Designing a minibinder for the Tse2 toxin domain

A tryptophan, with a phenylalanine beside it and histidines nearby, marks the binding site on this target, a Tse2 ADP-ribosyltransferase toxin domain-containing protein from Pseudomonadota. All structures and outcomes here are computed predictions, not assay results.

Target sequence: MPTTKTDLFRAMKTGQSDGEFHIEGVARDGLLYPRFEATEYYDADKVKRVSQADIDIKRNDVSGELEVQTKGGTSLHDKSGWFGHDDWRYFQIPNGTDYPEGIVLHKGKGAKQNRARTVRATHYQIEPKIPMTVDAFKGALDTFARAAVVRSIALAKAVK

Starting binder, 64 residues: MSRSEKLEAQIRKAVSSLLKEGIYKKHEIVFHAKAILDDEGYINIDADPYEIEDVRNRIMNAIQ

Structure prediction before any mutation:
Amino acid sequence: MPTTKTDLFRAMKTGQSDGEFHIEGVARDGLLYPRFEATEYYDADKVKRVSQADIDIKRNDVSGELEVQTKGGTSLHDKSGWFGHDDWRYFQIPNGTDYPEGIVLHKGKGAKQNRARTVRATHYQIEPKIPMTVDAFKGALDTFARAAVVRSIALAKAVK
Amino acid sequence: MSRSEKLEAQIRKAVSSLLKEGIYKKHEIVFHAKAILDDEGYINIDADPYEIEDVRNRIMNAIQ
């Protein structure tokens, strides 16, 4: 069973509408979802714009089902706090967390950065290993989030 | 040049630099470009999430 090799963090917005987005120590469905669909928003100048999806979805020619593709996915980073803490919170996936065989964690190359404010971090991407149905990918991501909470509880008990 | 046009120019510069470093995954480019822009004072990465969402989208559009 594949396991994480470092602490990883999922950044989450806590803005006005998202004030209840993250409950510490509780896995909930959707925590690790990428944006599956493009959405519309209005910028500061009231111009309508399209916010792109994080992962491609294509219909399988044989099954007829919608499938996420292997390029794109969910961003994780190996440091907490890279966006600060005013409007952001960070869900931790501890080192040694098991994750489903159907997903992979692709470690980024890293960039050399002069950072005065932003913590240096390595980007990781959760990707489907092969194209799979949207529901299968959601299920794998939710299983991973639950495993992270289980791992966190186990680690907290060991500190006693 | 407007603030928006200045930001677009700096986004293109950051993206080009990251591509030259061999970073090709879209979301990784977005992450590092935001960090570069924040360090250089063109954005505040800990700002209003909607403003940062717009920056994300502008960065993604700059990747071709």

Each design makes replacements in the current lead, the best binder so far.

Judge the p.Ala35Gln design: does predicted binding drop? Yes, steeply. In the starting binder, Ala35 on helix 2 rests against target Thr118, whereas the glutamine design finds no reliable binding position. The longer side chain may lack room where the helix meets the target.

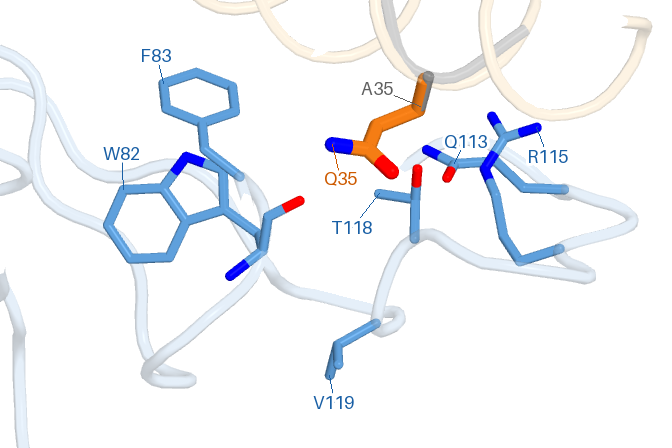
The p.Ala35Gln replacement overlaid on the earlier pose, with the old side chain gray, the new one orange and target residues, including Arg115 and Thr118, blue. In every panel, a dashed line is a polar contact in that particular model; the text follows the consensus of the predictions, so the two can differ.

Is p.Ile45Tyr bad news for binding? Yes, predicted binding suffers badly. The binder's loop residue Ile45 lies against target Phe83, and with tyrosine the binder cannot be placed with confidence. A large, rigid ring is probably too bulky here.

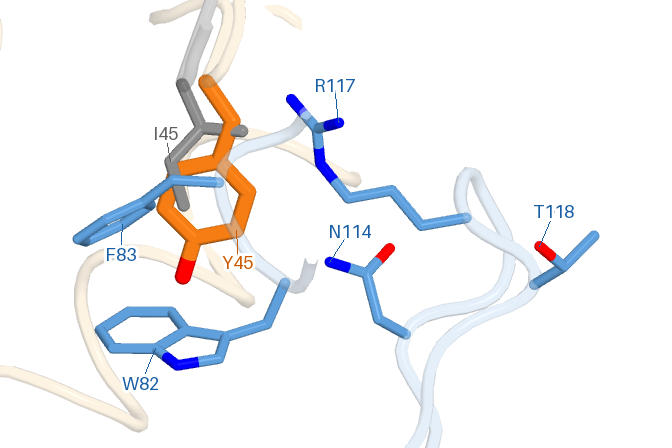
The p.Ile45Tyr replacement near target Trp82, Phe83 and Asn114.

Before p.Arg56Tyr goes on the order sheet, is it expected to hurt binding? Yes, severely. Arg56 on binder helix 3 forms a salt bridge with target Asp54 and hydrogen bonds to target Ser51 and the Gln52 backbone. Tyrosine cannot supply that charge, which may be why no dependable complex emerges.

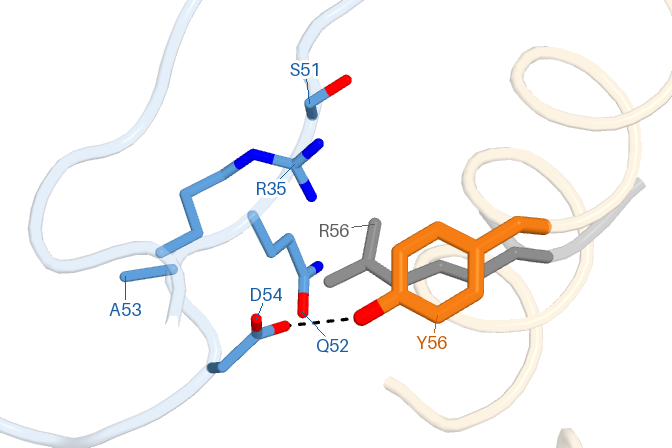
The p.Arg56Tyr replacement near target Ser51, Gln52 and Asp54.

Consider p.Asn57His: does modelled binding fall? Yes, a long way. Asn57 on binder helix 3 hydrogen bonds to the target backbone at Val50 and Gln52. With histidine the binder's placement becomes uncertain, suggesting that a ring cannot stand in for the compact amide.

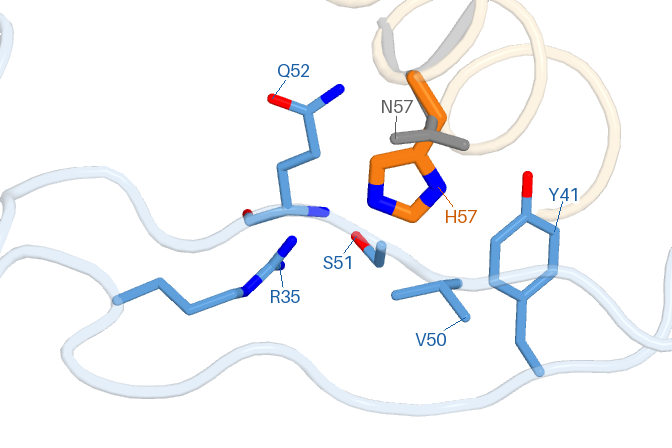
The p.Asn57His replacement overlaid on the earlier pose, near target Tyr41, Val50 and Gln52.

Does p.His27Asn spell trouble? No, predicted binding rises, and this becomes the current lead. Like histidine, asparagine at this helix 2 position touches target Asp54 and hydrogen bonds to its backbone. It adds hydrogen bonds to target Gln125 and the Gly73 backbone, so a small amide that both donates and accepts seems better matched to this polar patch.

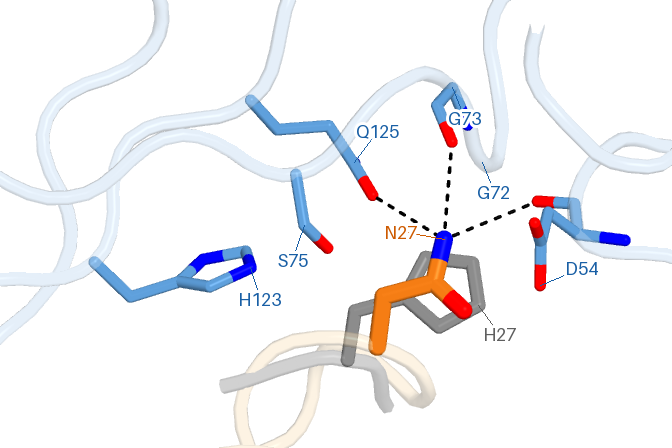
The p.His27Asn replacement near target Asp54, Gly73 and Gln125.

Before ordering p.Glu28Asp/p.Asn61Ser, should we expect weaker binding? Yes, far weaker. Binder Glu28 on helix 2 contacts target Gly108 and His123 and hydrogen bonds to the Lys109 backbone, while binder Asn61 on helix 3 hydrogen bonds to target Gln52. The new design has no trustworthy placement. The shorter side chains may miss their partners, but neither replacement can be blamed alone.

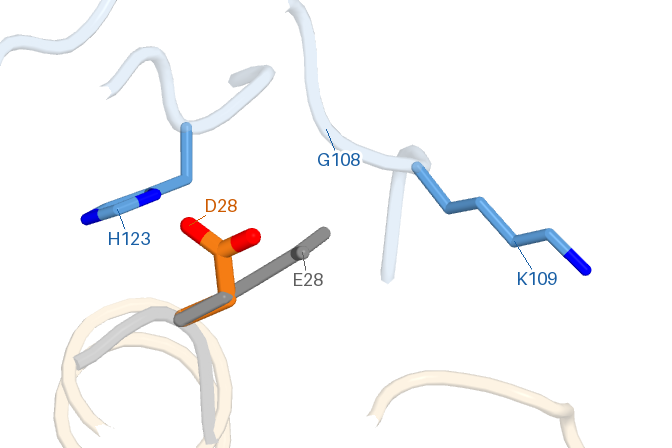
The p.Glu28Asp replacement overlaid on the earlier pose, near target Gly108, Lys109 and His123.

Judge p.Asn57Tyr: does computed binding drop? Yes, sharply. In the current lead, binder Asn57 hydrogen bonds to target Tyr41 and nestles against it and Ser51. Tyrosine yields no convincing complex, and as with histidine, the ring may fit poorly.

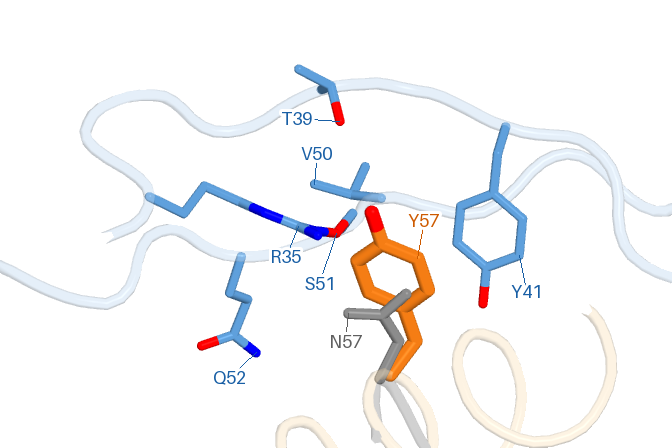
The p.Asn57Tyr replacement overlaid on the earlier pose, near target Tyr41 and Ser51.

Is p.Asn57Ile bad news? Yes, predicted binding suffers greatly. Isoleucine cannot make asparagine's hydrogen bond to target Tyr41, and the binder again lacks a settled position. Since isoleucine has no ring, the amide's polarity and shape probably matter as well as its size.

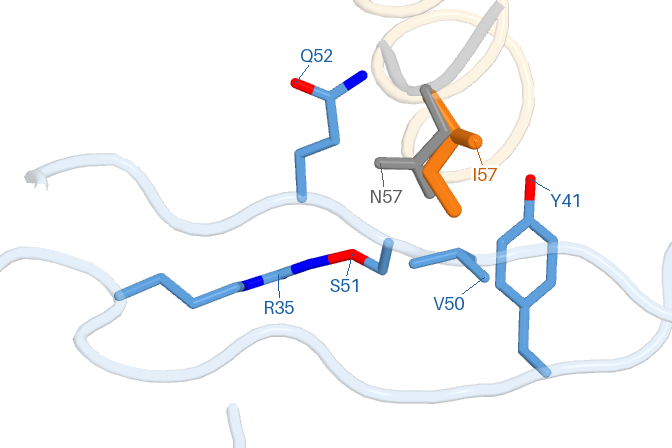
The p.Asn57Ile replacement overlaid on the earlier pose, near target Tyr41, Ser51 and Gln52.

If we order p.Phe31Asn, is binding expected to suffer? Yes, heavily. Phe31 on binder helix 2 sits among the rings of target His77, Trp82, Phe83 and His123, while the asparagine design cannot be reliably positioned. Lost aromatic packing is a plausible cause in this particular binder.

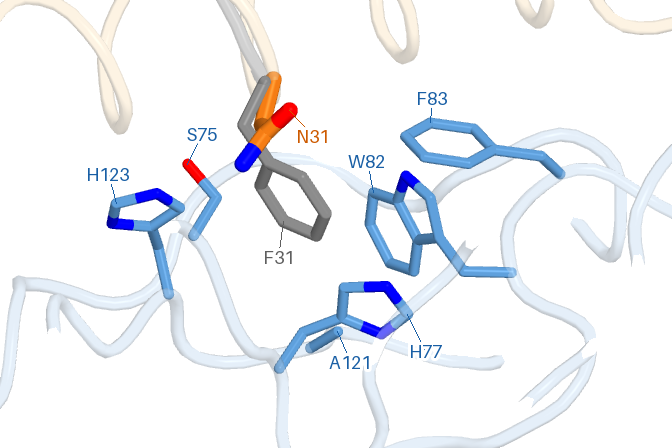
The p.Phe31Asn replacement overlaid on the earlier pose, near target His77, Trp82, Phe83 and His123.

Weigh up p.Asp46Asn: does predicted binding drop? No, it climbs, and the replacement is carried forward. The binder's loop residue Asp46 hydrogen bonds to the target backbone from His85 to Asp87, but lies close to the negative side chain of Asp86. Asparagine trades these contacts for a hydrogen bond to target Asn114. Relief of charge repulsion may explain the gain.

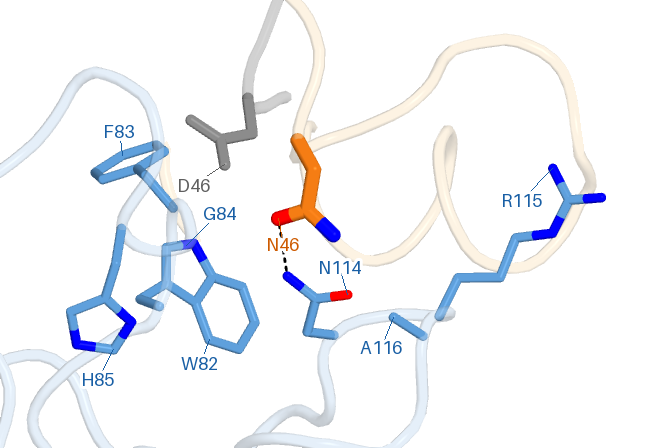
The p.Asp46Asn replacement near target Phe83, Gly84 and Asn114.

Does p.Pro49Ala mean trouble? No, modelled binding is about the same, and the current lead stays. Pro49 on binder helix 3 rests on target Lys13, Asp87 and Trp88, whereas alanine only grazes Lys13 and Gln16. Changes elsewhere, including a salt bridge from binder Asp38 to target Arg117, may compensate.

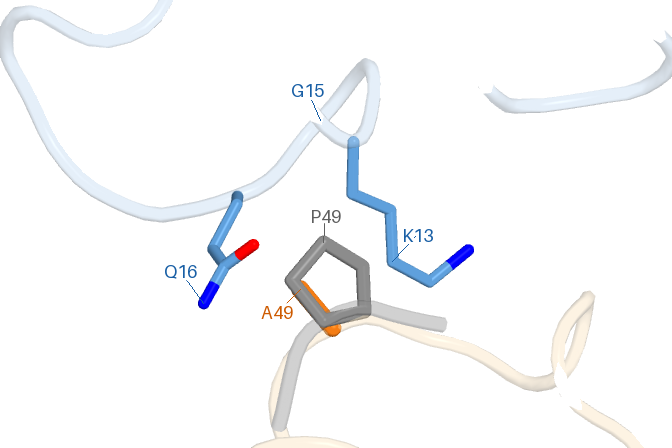
The p.Pro49Ala replacement near target Lys13 and Gln16, with the old binder overlaid on the new pose.

Before p.Ile45Ser is ordered, is it predicted to hurt? No, it is essentially neutral and is not kept. Binder Ile45 now touches target Trp82, Phe83 and Asn114, and serine exchanges that packing for a hydrogen bond to Asn114. Given the tyrosine result, this loop position seems to accept shrinking more readily than growth.

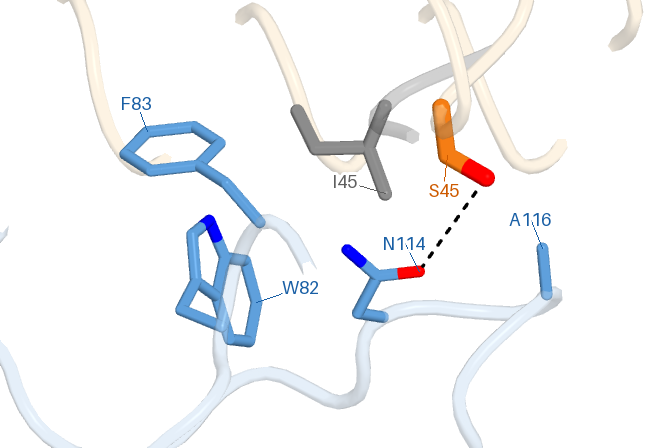
The p.Ile45Ser replacement near target Trp82, Phe83 and Asn114.

Judge p.Asn27Arg: does computed binding fall? Yes, steeply. Binder Asn27 hydrogen bonds to target Gln125 and the backbones of Asp54 and Gly73. Arginine leaves the binding position unresolved, perhaps because it is too long for these close partners.

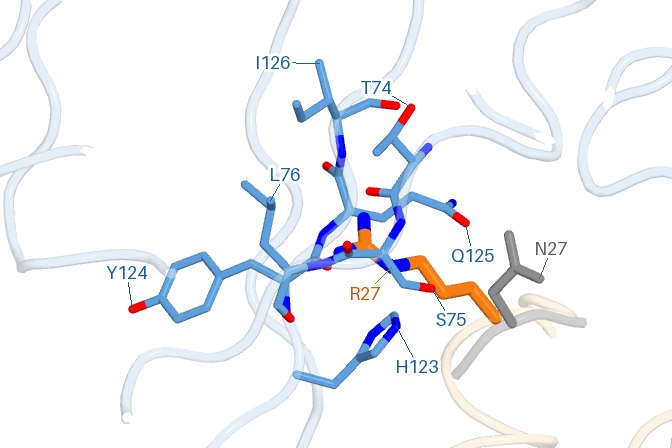
The p.Asn27Arg replacement overlaid on the earlier pose, near target Ser75, His123 and Gln125.

Is p.Phe31Asp/p.Ile43Gln bad news? No, predicted binding holds about steady, and the current lead stands. Binder Asp31 loses phenylalanine's packing against target Trp82 and Lys112 but still touches His77 and His123, and it hydrogen bonds to His123 and, through its own backbone, to Trp82. In the binder's loop, Ile43 brushes target Arg115, while Gln43 has no lasting contact. New polar contacts may offset the lost ring, though they do not clearly explain why this pair fares so differently from p.Phe31Asn in an earlier lead.

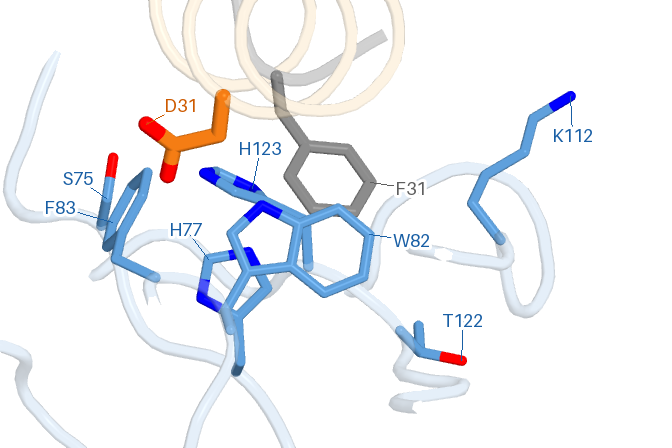
The p.Phe31Asp replacement near target His77, Trp82 and His123.

Before p.Lys25Arg/p.Asp48Leu goes on the order sheet, does it hurt predicted binding? No, it helps, and both loop replacements enter the current lead. Arg25 keeps lysine's salt bridge to target Glu127 and contact with His106, and adds packing against Lys71 and Glu127. Binder Asp48 has no persistent contact, and leucine just skims target Asp87. Arginine's broad charged tip or the removal of an acid near an acidic target loop could contribute, but their effects are not separated.

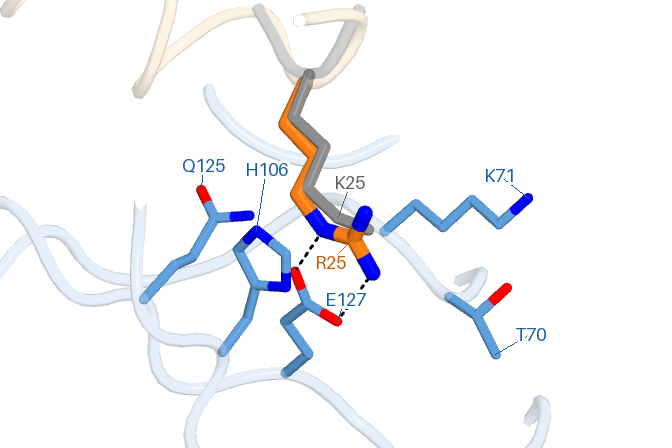
The p.Lys25Arg replacement near target Lys71, His106 and Glu127.

Consider p.Arg56Gln: does modelled binding drop? Yes, by a wide margin. Glutamine hardly reaches target Asp54, losing arginine's salt bridge there and its hydrogen bond to the target Gln52 backbone. Together with the tyrosine result, this suggests that a long, positive side chain is worth having despite the like charge of nearby target Arg35.

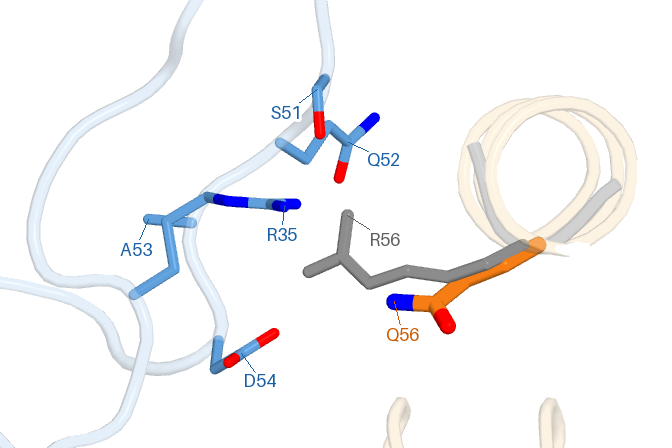
The p.Arg56Gln replacement near target Arg35, Gln52 and Asp54.

Does p.Arg25Gly/p.Phe31Ile spell trouble? Yes, predicted binding suffers. Glycine gives up arginine's contacts with target Lys71, His106 and Glu127. Isoleucine touches target His77 and Phe83 and hydrogen bonds through its backbone to Trp82, but lacks phenylalanine's packing against Trp82, Lys112 and His123. The binder also shifts, and the loss cannot be assigned to either replacement alone.

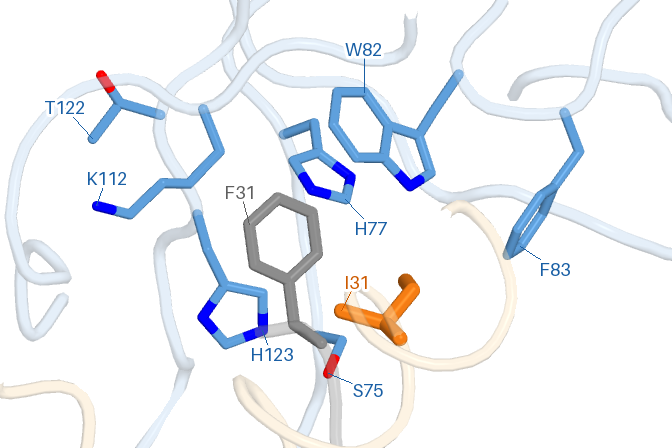
The p.Phe31Ile replacement near target His77, Trp82 and Phe83.

If we order p.Asn27Arg in the current lead, is it expected to hurt binding? Yes, severely again. This time arginine forms a salt bridge with target Asp54 and touches Gln125, but the binder moves and asparagine's hydrogen bonds to target Gly73 and Gln125 disappear. A new charge pair apparently cannot make up for the lost fit.

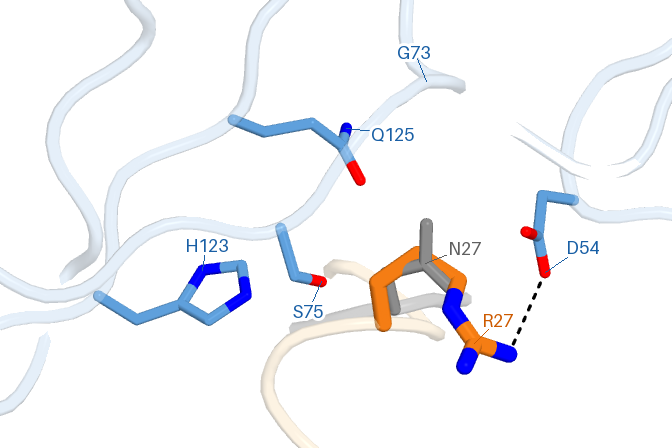
The p.Asn27Arg replacement near target Asp54, Gly73 and Gln125.

Judge p.Tyr50Lys: does predicted binding drop? No, it holds roughly steady, and the replacement is not kept. Neither side chain at this helix 3 position consistently touches the target, which probably explains the tolerance, although binder Asn46 loses its contacts with target Asn114 and Arg117.

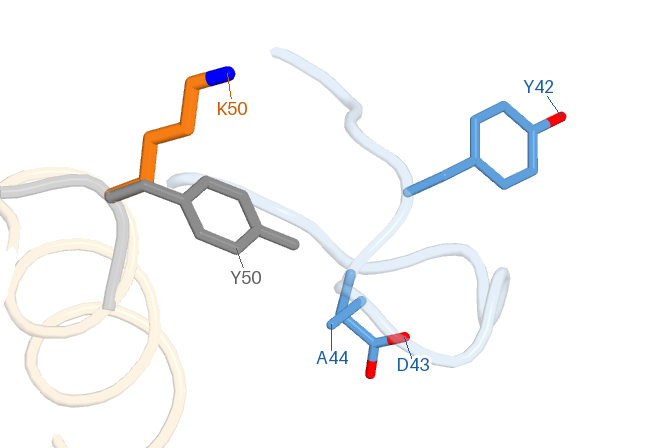
The p.Tyr50Lys replacement with target Tyr42, Asp43 and Ala44.

The best design overall carries p.Lys25Arg/p.His27Asn/p.Asp46Asn/p.Asp48Leu. It is predicted to bind far better than the start, with a confidently modelled interface.

Final sequence: MSRSEKLEAQIRKAVSSLLKEGIYRKNEIVFHAKAILDDEGYININALPYEIEDVRNRIMNAIQ

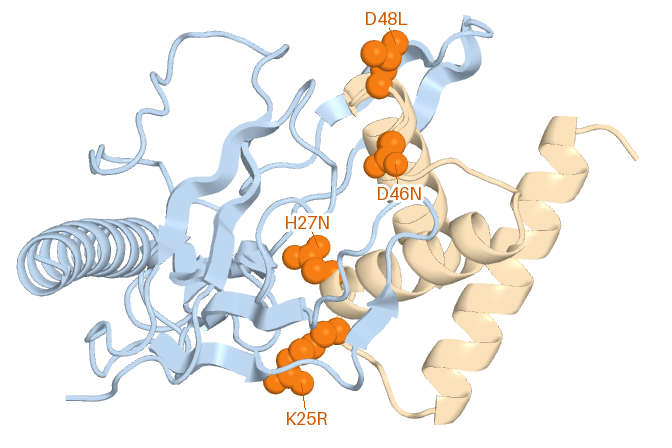
The whole final complex, with the target pale blue, the binder pale orange and side chains that differ from the start as orange spheres.

Against this target, the predictions favor well-fitted polar side chains. On the binder, they favor asparagine at 27 for target Gly73 and Gln125, asparagine at 57 for target Tyr41 and Ser51, and arginine at 56 for target Asp54. They prefer a neutral amide to an acid at 46. Binder Arg25, facing target Glu127, is supported only together with Leu48, and the case for keeping Glu28 and Asn61 is likewise a joint one. Phenylalanine at 31 suits the target's aromatic cluster, though aspartate is tolerated alongside p.Ile43Gln.

The predictions leave room for serine at binder position 45, alanine at 49 and lysine at 50. They argue against enlarging Ala35 to glutamine or Ile45 to tyrosine, placing arginine at 27 or asparagine at 31, removing the charge at 56, and putting rings or branched hydrocarbons at 57.